# Side-chain swaps in an antibody Fv against a DUF2493 protein

This site asks a binder to satisfy exposed loop backbone, pair with basic side chains and cover small nonpolar patches, all at once. It belongs to a DUF2493 domain-containing protein from Pseudomonadota, and the binder is an antibody Fv. All structures and binding effects described here are computed predictions rather than measurements.

Target sequence: MRLLVCGGRHFEDAEMVHHELTALHWRKPISVVVHGSIAGVGIIAEAWARRHGIAVVRYPPNWEFYGKKAEGLRSDFMLTDSRPDFVVAFPGGRHTADLVQRAINVGLAVLAIPPNTAGACPVAKHPPQRGQPTTASL

Starting Fv: VH: EVQLVQSGAEVKKPGSSVKVSCKASGGTFSYLPISWVRQAPGQGLEWMGVIDIYKGTTNYAQKFQGRVTITADESTSTAYMELSSLRSEDTAVYYCARLDPEDNTLESWGQGTLVTVSS VL: NFMLTQPHSVSESPGKTVTISCTRSSGSIVDYYVQWYQQRPGSAPTTVIYEDDERPSGVPDRFSGSIDSSSNSASLTISGLKTEDEADYYCQSVDVDNSELVFGGGTKLTVL

Predicted complex (target, then binder):
């Protein structure tokens, strides 16, 4: 299957990503991993795909041409061009939620992975990551 | 394009409780936490608490601890805020909003629910 | 516990520039993101700045945010003021020790 992987730019639980991707691969072999991120879950998913000999396709936003609209336009283009069979969403923010909603609107099945830590406070406590692109990992 | 639609205005007596609903459209209800914020007439915004819908984990502002209960029903895509032991100073517009856990931004605010507490 | 202090009101003429300050009383303003919300009369708040200086889609580039570590403050700057900008503006940050979101007291912007 063609798998779209998304999640937050702050997501760093590589063990969770490897576990979930391996479980999905066993149920239905993954032929390509699609993502729109250069940080967080995207990097982890690429490392997993490389280990398993699976192709990776990236869909970065075109900030130079589209400015602040780049992320929504990238999400729409990614979904139409890559034609994924399934979406897995790791914990993230509103940009990941937006991609998931767009995927649902076009009829894609989505698996949302819950945060690993039981009882964790939903309010973020990590310091700002200034100087990074405004696009969150997808 | 998630929309949050809240229940209608309520008039309550002191000492009673109120339960405000917040229904989400779309399929991402459980993905982001839901937060509640109130605003007394002519006053500023005041954060009340948040629920992580998937895990059911809540966190309340210290001011409301013991009086507020935030819940969610995934099957109806609806969050609830219940405030007990109402006083006249609890007269406010109550908003729900989605919390972005990556930067603590509140988005997709509901239209607000006026709760009036009077004898 | 800390406070975010905003001026109670500001006013300026159409076409001019206004800056609304948000000063953090304890802890460093640079250690946590600052958001800005606009609230028009009778309406729910909307985000105009997130993550200190980022604009959501649909917010004009005449809205800008900044952080000043030396004064321990954030600022919302609105250039080319329009009458439609007349609203209340709130800054918001996080209190990590109590796991709470904190709003500033709000600033009423009047466009004369």
């Amino acid at each position: 299957m063609r798998l779209l992987v998304c999640g937050g730019r702050h997501f760093e639980d590589a063990e969770m990503v490897h576990h979930e991707l391996t479980a999905l691969h066993w149920r239905k072999p993954i032929s390509v991993v699609v993502h729109g991120s250069i940080a967080g879950v995207g990097i982890i998913a690429e490392a997993w795909a490389r280990r398993h000999g699976i192709a990776v396709v990236r869909y970065p936003p075109n900030w130079e041409f589209y400015g602040k609209k780049a992320e929504g336009l990238r999400s729409d283009f990614m979904l139409t061009d890559s034609r994924p069979d399934f979406v897995v969403a790791f914990p993230g923010g509103r940009h990941t939620a937006d991609l998931v909603q767009r995927a649902i609107n076009v009829g894609l099945a989505v698996l949302a992975i819950p945060p690993n830590t039981a009882g964790a406070c939903p309010v973020a406590k990590h310091p700002p990551q200034r100087g990074q692109p405004t696009t969150a990992s997808l | 394009e998630v929309q949050l639609v809240q229940s209608g205005a309520e008039v309550k007596k002191p000492g009673s409780s109120v339960k405000v609903s917040c229904k989400a459209s779309g399929g991402t209800f459980s993905y982001l936490p839901i937060s509640w914020v109130r605003q007394a007439p002519g006053q500023g915004l005041e954060w009340m608490g948040v629920i992580d819908i998937y895990k059911g984990t809540t966190n309340y502002a210290q001011k409301f601890q013991g009086r507020v209960t935030i819940t969610a029903d995934e099957s109806t895509s609806t969050a609830y805020m219940e405030l007990s032991s109402l006083r006249s100073e609890d007269t406010a517009v109550y908003y729900c909003a989605r919390l972005d856990p990556e930067d603590n931004t509140l988005e997709s605010w509901g239209q607000g629910t006026l709760v009036t507490v009077s004898s | 516990n800390f406070m975010l202090t905003q001026p109670h009101s500001v006013s300026e003429s159409p076409g001019k520039t206004v800056t609304i300050s948000c000063t953090r009383s304890s802890g460093s303003i640079v250690d946590y993101y600052v958001q800005w919300y606009q609230q028009r009369p009778g309406s729910a708040p909307t985000t105009v700045i997130y993550e200190d200086d980022e604009r959501p889609s649909g917010v004009p580039d005449r809205f800008s945010g900044s952080i000043d570590s030396s004064s321990n403050s954030a600022s919302l700057t609105i250039s080319g003021l329009k009458t439609e900008d007349e609203a209340d503006y709130y800054c918001q940050s996080v209190d990590v020790d109590n796991s709470e979101l904190v709003f500033g007291g709000g600033t009423k912007l009047t466009v004369l």

Numbering is sequential along each chain. Binder residues are marked VH or VL, and unmarked residues belong to the target. Each step is compared with the parent sequence, meaning the best design up to that point.

## 1. VH N to W at position 104

In CDR-H3, VH N104 rests against V123 and A124 and hydrogen-bonds to the A124 backbone. Swapping in tryptophan leaves predicted affinity about level, so the parent sequence stays.

The indole lies against C121 and P122, while VH P33 and VH V50 lose P122 and VL V30 loses its backbone bond to R130. New packing may roughly offset the lost contacts.

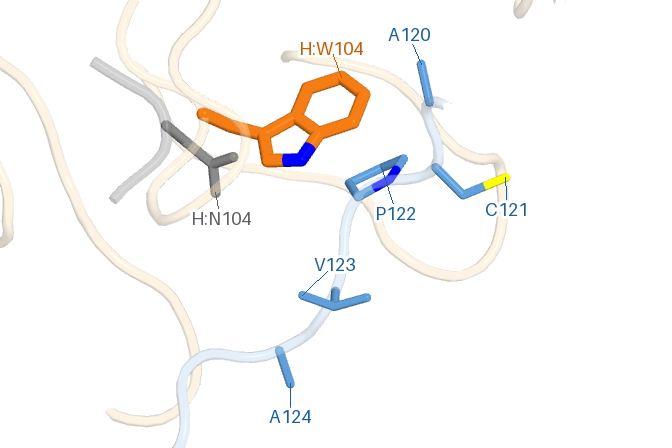
VH N to W at position 104, with the old side chain gray, the new one orange and target residues A120 to A124 blue. Each close-up shows one of several predicted models, with close polar atoms joined by dashes; the text goes by what most predictions agree on, which may be fewer bonds.

## 2. VH N to G at position 104

Glycine removes the same asparagine side chain from its place beside V123 and A124. The variant underperforms in silico and is dropped.

The Fv docks differently, with VH G104 only grazing W63. Since tryptophan is tolerated, the likely problem is the missing side chain or added loop flexibility.

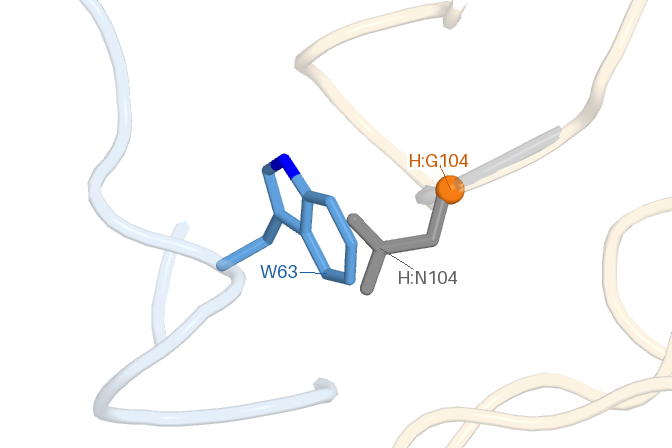
VH N to G at position 104 near W63, with the old binder laid onto the new pose.

## 3. VL L to Y at position 101

VL L101, in CDR-L3, makes a nonpolar contact with V123. Tyrosine here brings a large predicted loss, and leucine stays.

The variant has no reliable modelled placement, so its contacts are unknown. A longer, rigid ring may simply not fit the space that leucine occupies.

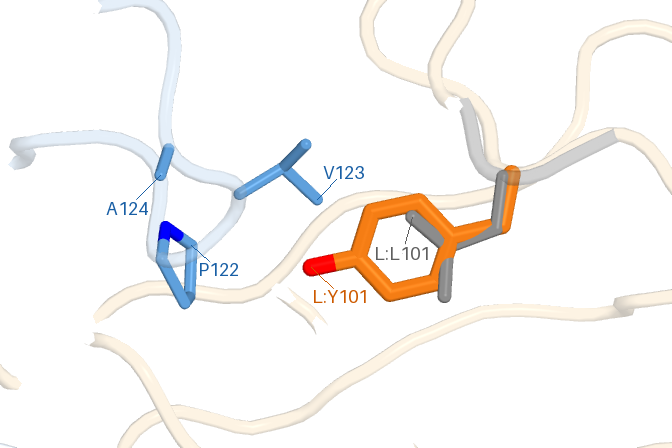
VL L to Y at position 101 beside P122, V123 and A124, with the variant laid onto the earlier pose.

## 4. VL S to Y at position 99

Also in CDR-L3, VL S99 hydrogen-bonds to K125. The tyrosine variant performs much like the parent sequence in silico and is not adopted.

The ring leans on C121 instead, apparently an even trade of a polar contact for a nonpolar one.

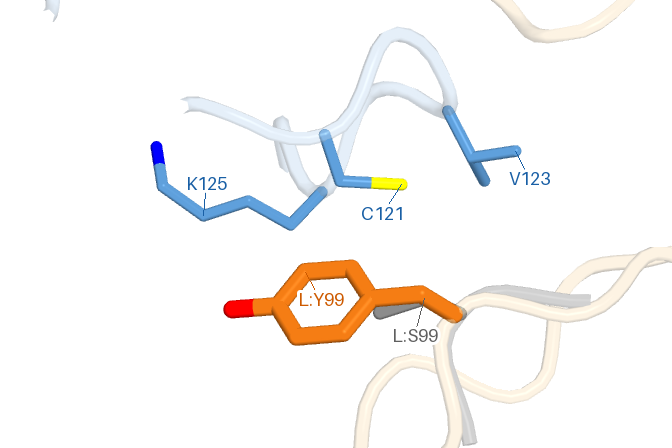
VL S to Y at position 99, with C121, V123 and K125.

## 5. VH Y to F at position 31, VH D to E at position 100, VL D to L at position 52

VH Y31 in CDR-H1 hydrogen-bonds to the F90 and G92 backbone and contacts G92, T96 and A97. VH D100 in CDR-H3 sits against G93 and R94, holding the latter by a salt bridge and a bond to its backbone. VL D52 in CDR-L2 pairs with R130. Together, the swaps are expected to reduce affinity sharply, and none is kept.

No dependable pose emerges. Losing a hydroxyl, lengthening an acid and removing a charge could each disrupt polar contacts, but their effects cannot be separated.

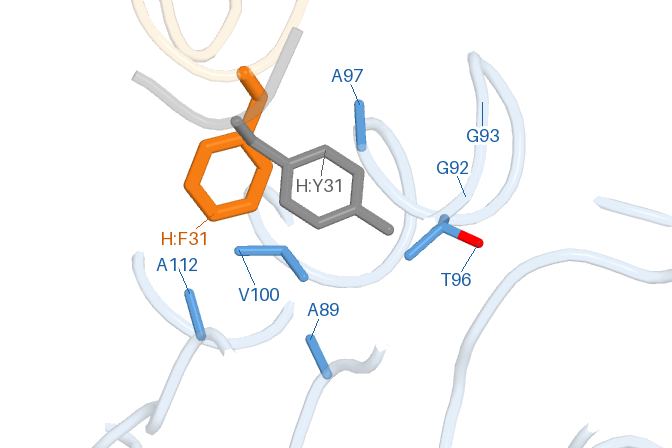
VH Y to F at position 31, with target residues including G92, T96 and A97.

## 6. VL R to S at position 55

VL R55 in CDR-L2 makes only glancing contact with K68. Serine outperforms it in silico, and this variant becomes the parent sequence.

VL S55 hydrogen-bonds to K68, and VL S57 now touches that lysine too. A small hydroxyl-bearing residue probably suits a positive neighbour better than another positive charge does.

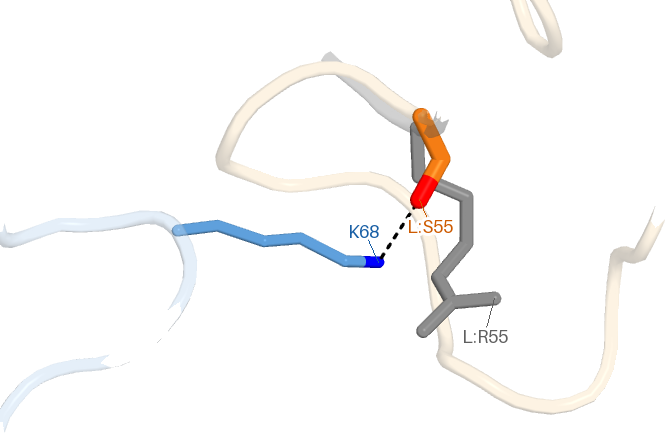
VL R to S at position 55, beside K68.

## 7. VL V to Q at position 96

VL V96 in CDR-L3 lies against K125. With glutamine, predicted binding is essentially unchanged, so valine remains.

The glutamine bonds to the A124 backbone and VH D52 meets A120, but VH E102 loses its backbone bond to H126. These changes may cancel.

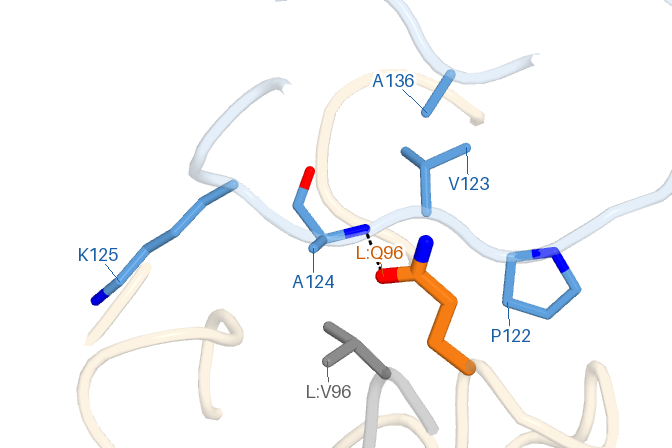
VL V to Q at position 96, with P122 to K125 and A136.

## 8. VH Y to I at position 31

Isoleucine replaces the tyrosine that bonds to the F90 and G92 backbone and fits against G92, T96 and A97. The result is a predicted loss, and tyrosine is retained.

VH I31 reaches only A97. Contacts also disappear between VH T28 and Q101, VH T105 and R94, and VL S57 and K68. The shorter, branched side chain probably fails to supply both the ring's packing and the hydroxyl's bonds.

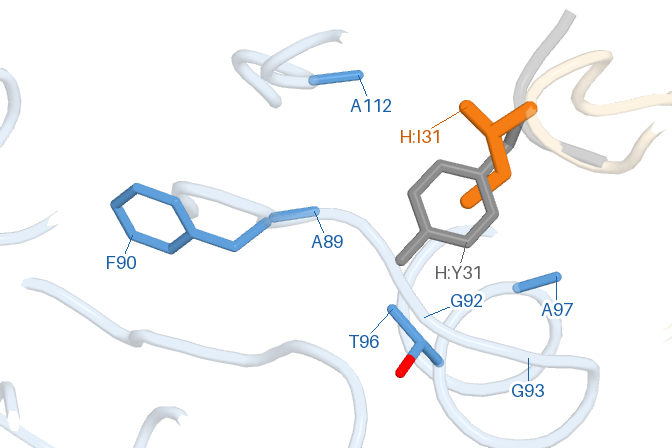
VH Y to I at position 31, with target residues including F90, G92, T96 and A97.

## 9. VH N to Y at position 104

Tyrosine takes the place of the asparagine that contacts V123 and A124. Computed affinity holds about steady, and the parent sequence stands.

VH Y104 covers C121 to V123 and bonds to the C121 and V123 backbone. VH D52 gains a bond to the G119 backbone and VL V96 meets P122, while VH T28 loses its bond to Q101. The added contacts bring no clear benefit; as with tryptophan, the position seems to accept bulk without rewarding it.

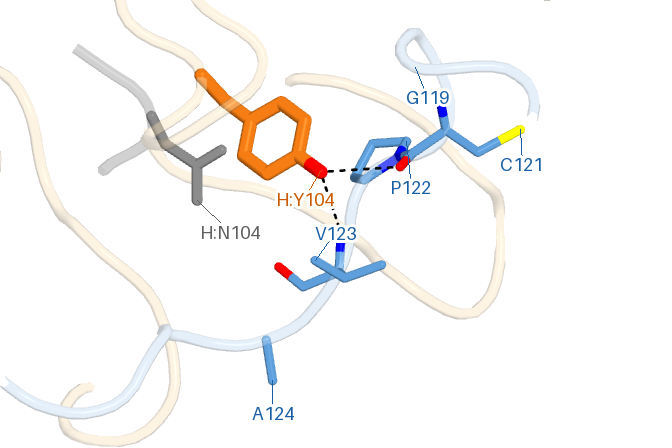
VH N to Y at position 104, with G119 and C121 to A124.

## 10. VH L to Y at position 32, VH P to G at position 33, VL Y to F at position 33

In CDR-H1, VH L32 contacts G93, R94 and A97, and VH P33 touches P122. VL Y33 in CDR-L1 rests on P128 and bonds to the Q129 backbone. The combination underperforms badly in silico and is discarded.

The Fv shifts to another pose: VH Y32 meets I38 and A39, VH G33 brushes W63, and VL F33 lies against K68 and H95. A reshaped CDR-H1 could be responsible, although no swap is isolated.

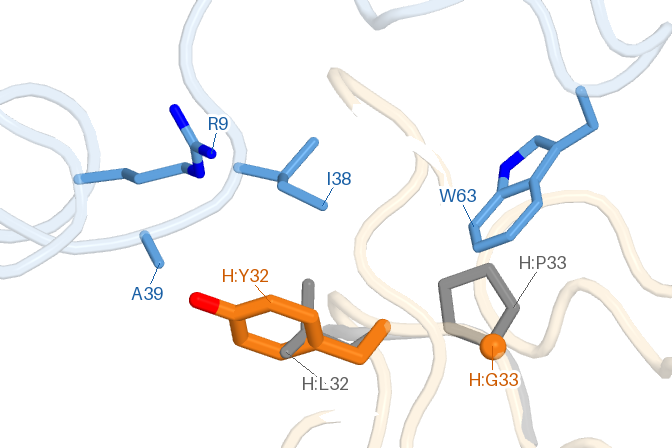
VH L to Y at position 32 and P to G at position 33 near R9, I38, A39 and W63, with the old binder laid onto the new pose.

## 11. VH E to D at position 107

VH E107 in CDR-H3 lies along R94 and forms a salt bridge with it. Shortening it to aspartate is roughly neutral in silico, and glutamate stays.

VH D107 still touches R94 but loses the bridge, and bonds from VH T28 to Q101 and VH E102 to H126 also go. The bridge may be dispensable because VH D100 and VH D103 already pair with R94.

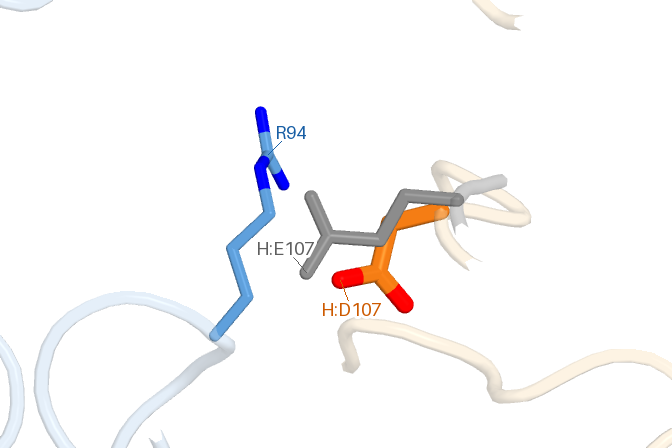
VH E to D at position 107, beside R94.

## 12. VL Y to S at position 50

The framework residue VL Y50 presses against R94. Serine is expected to enhance affinity and joins the parent sequence.

VL S50 hardly reaches R94, and no new contact explains the result. Removing the ring might give the arginine more room among the CDR-H3 acids.

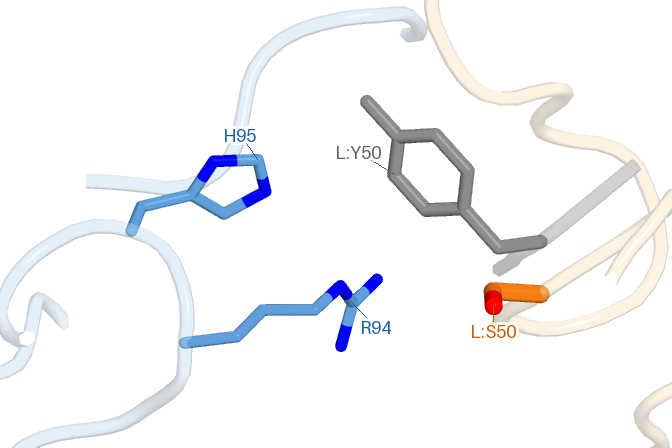
VL Y to S at position 50, with R94 and H95.

## 13. VH T to I at position 28, VL V to S at position 94, VL S to R at position 99

VH T28 in CDR-H1 contacts V100 and Q101, hydrogen-bonding to the latter. In the current parent sequence, CDR-L3 residues VL V94 and VL S99 only skim V123 and C121, respectively. The swaps yield a predicted gain, and all three are carried forward.

VH I28 nestles against V100, I104 and V110, while VL S94 and VL R99 remain marginal contacts. Q101 bonds to the backbone of VH E1 and VH V2 instead of VH G27, VH D52 bonds to the G119 backbone, and VH L32 leaves R94. Covering the nonpolar patch with isoleucine is a plausible contribution, but credit belongs to the set.

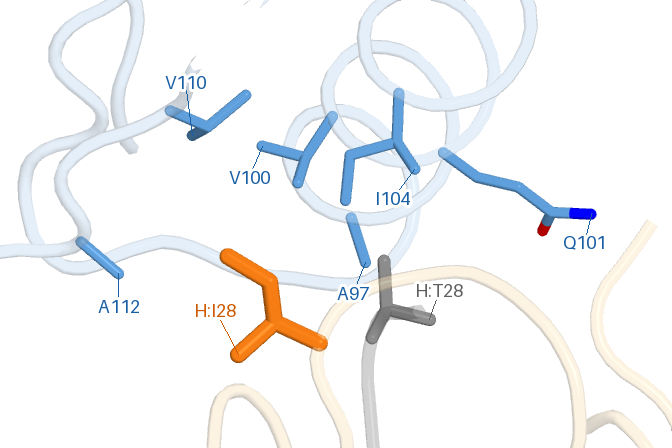
VH T to I at position 28, with target residues including V100, Q101, I104 and V110.

## 14. VH P to Q at position 33

VH P33 now makes just a faint contact with G119. Glutamine causes a large predicted loss and is rejected.

The pose changes, leaving VH Q33 at the edge of I38. Direct contacts explain little, so proline may matter for CDR-H1 shape, which would also fit the glycine-containing variant in step 10.

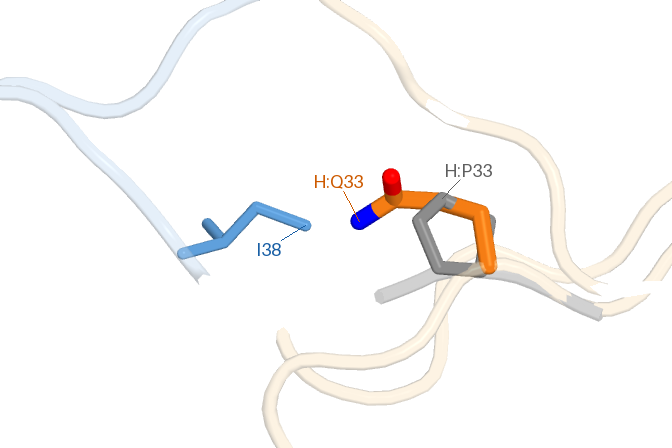
VH P to Q at position 33 near I38, with the old binder laid onto the new pose.

## The resulting design

The best design comes from step 13 and far outperforms the start in silico, with a confidently modelled interface. It carries VH I28 and VL S50, VL S55, VL S94 and VL R99.

Final Fv: VH: EVQLVQSGAEVKKPGSSVKVSCKASGGIFSYLPISWVRQAPGQGLEWMGVIDIYKGTTNYAQKFQGRVTITADESTSTAYMELSSLRSEDTAVYYCARLDPEDNTLESWGQGTLVTVSS VL: NFMLTQPHSVSESPGKTVTISCTRSSGSIVDYYVQWYQQRPGSAPTTVISEDDESPSGVPDRFSGSIDSSSNSASLTISGLKTEDEADYYCQSSDVDNRELVFGGGTKLTVL

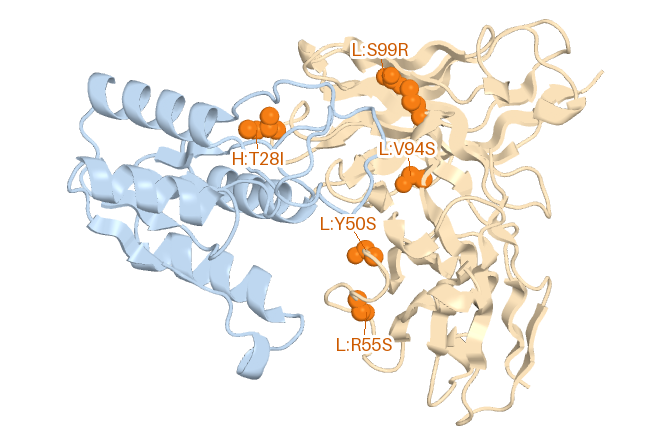
The final complex, with the target pale blue, the binder pale orange and side chains that differ from the start as orange spheres.

## What this target wants from a binder

The predictions favor tyrosine at VH 31 to reach the F90 and G92 backbone. They also keep an acidic CDR-H3, where VH D100 and VH D103 pair with R94 and VH E102 bonds to the backbone of R9, H10 and G93. Near K68 and R94, serine is preferred over arginine at VL 55 and tyrosine at VL 50. Aliphatic side chains appear to suit VL 101 and VH 28, although the latter is tested only in combination.

VH 104 accepts asparagine or a large aromatic, and VL 96, VL 99 and VH 107 show some latitude. The predictions argue against glycine at VH 104, isoleucine at VH 31, tyrosine at VL 101 and replacing VH P33, however lightly that proline touches the target.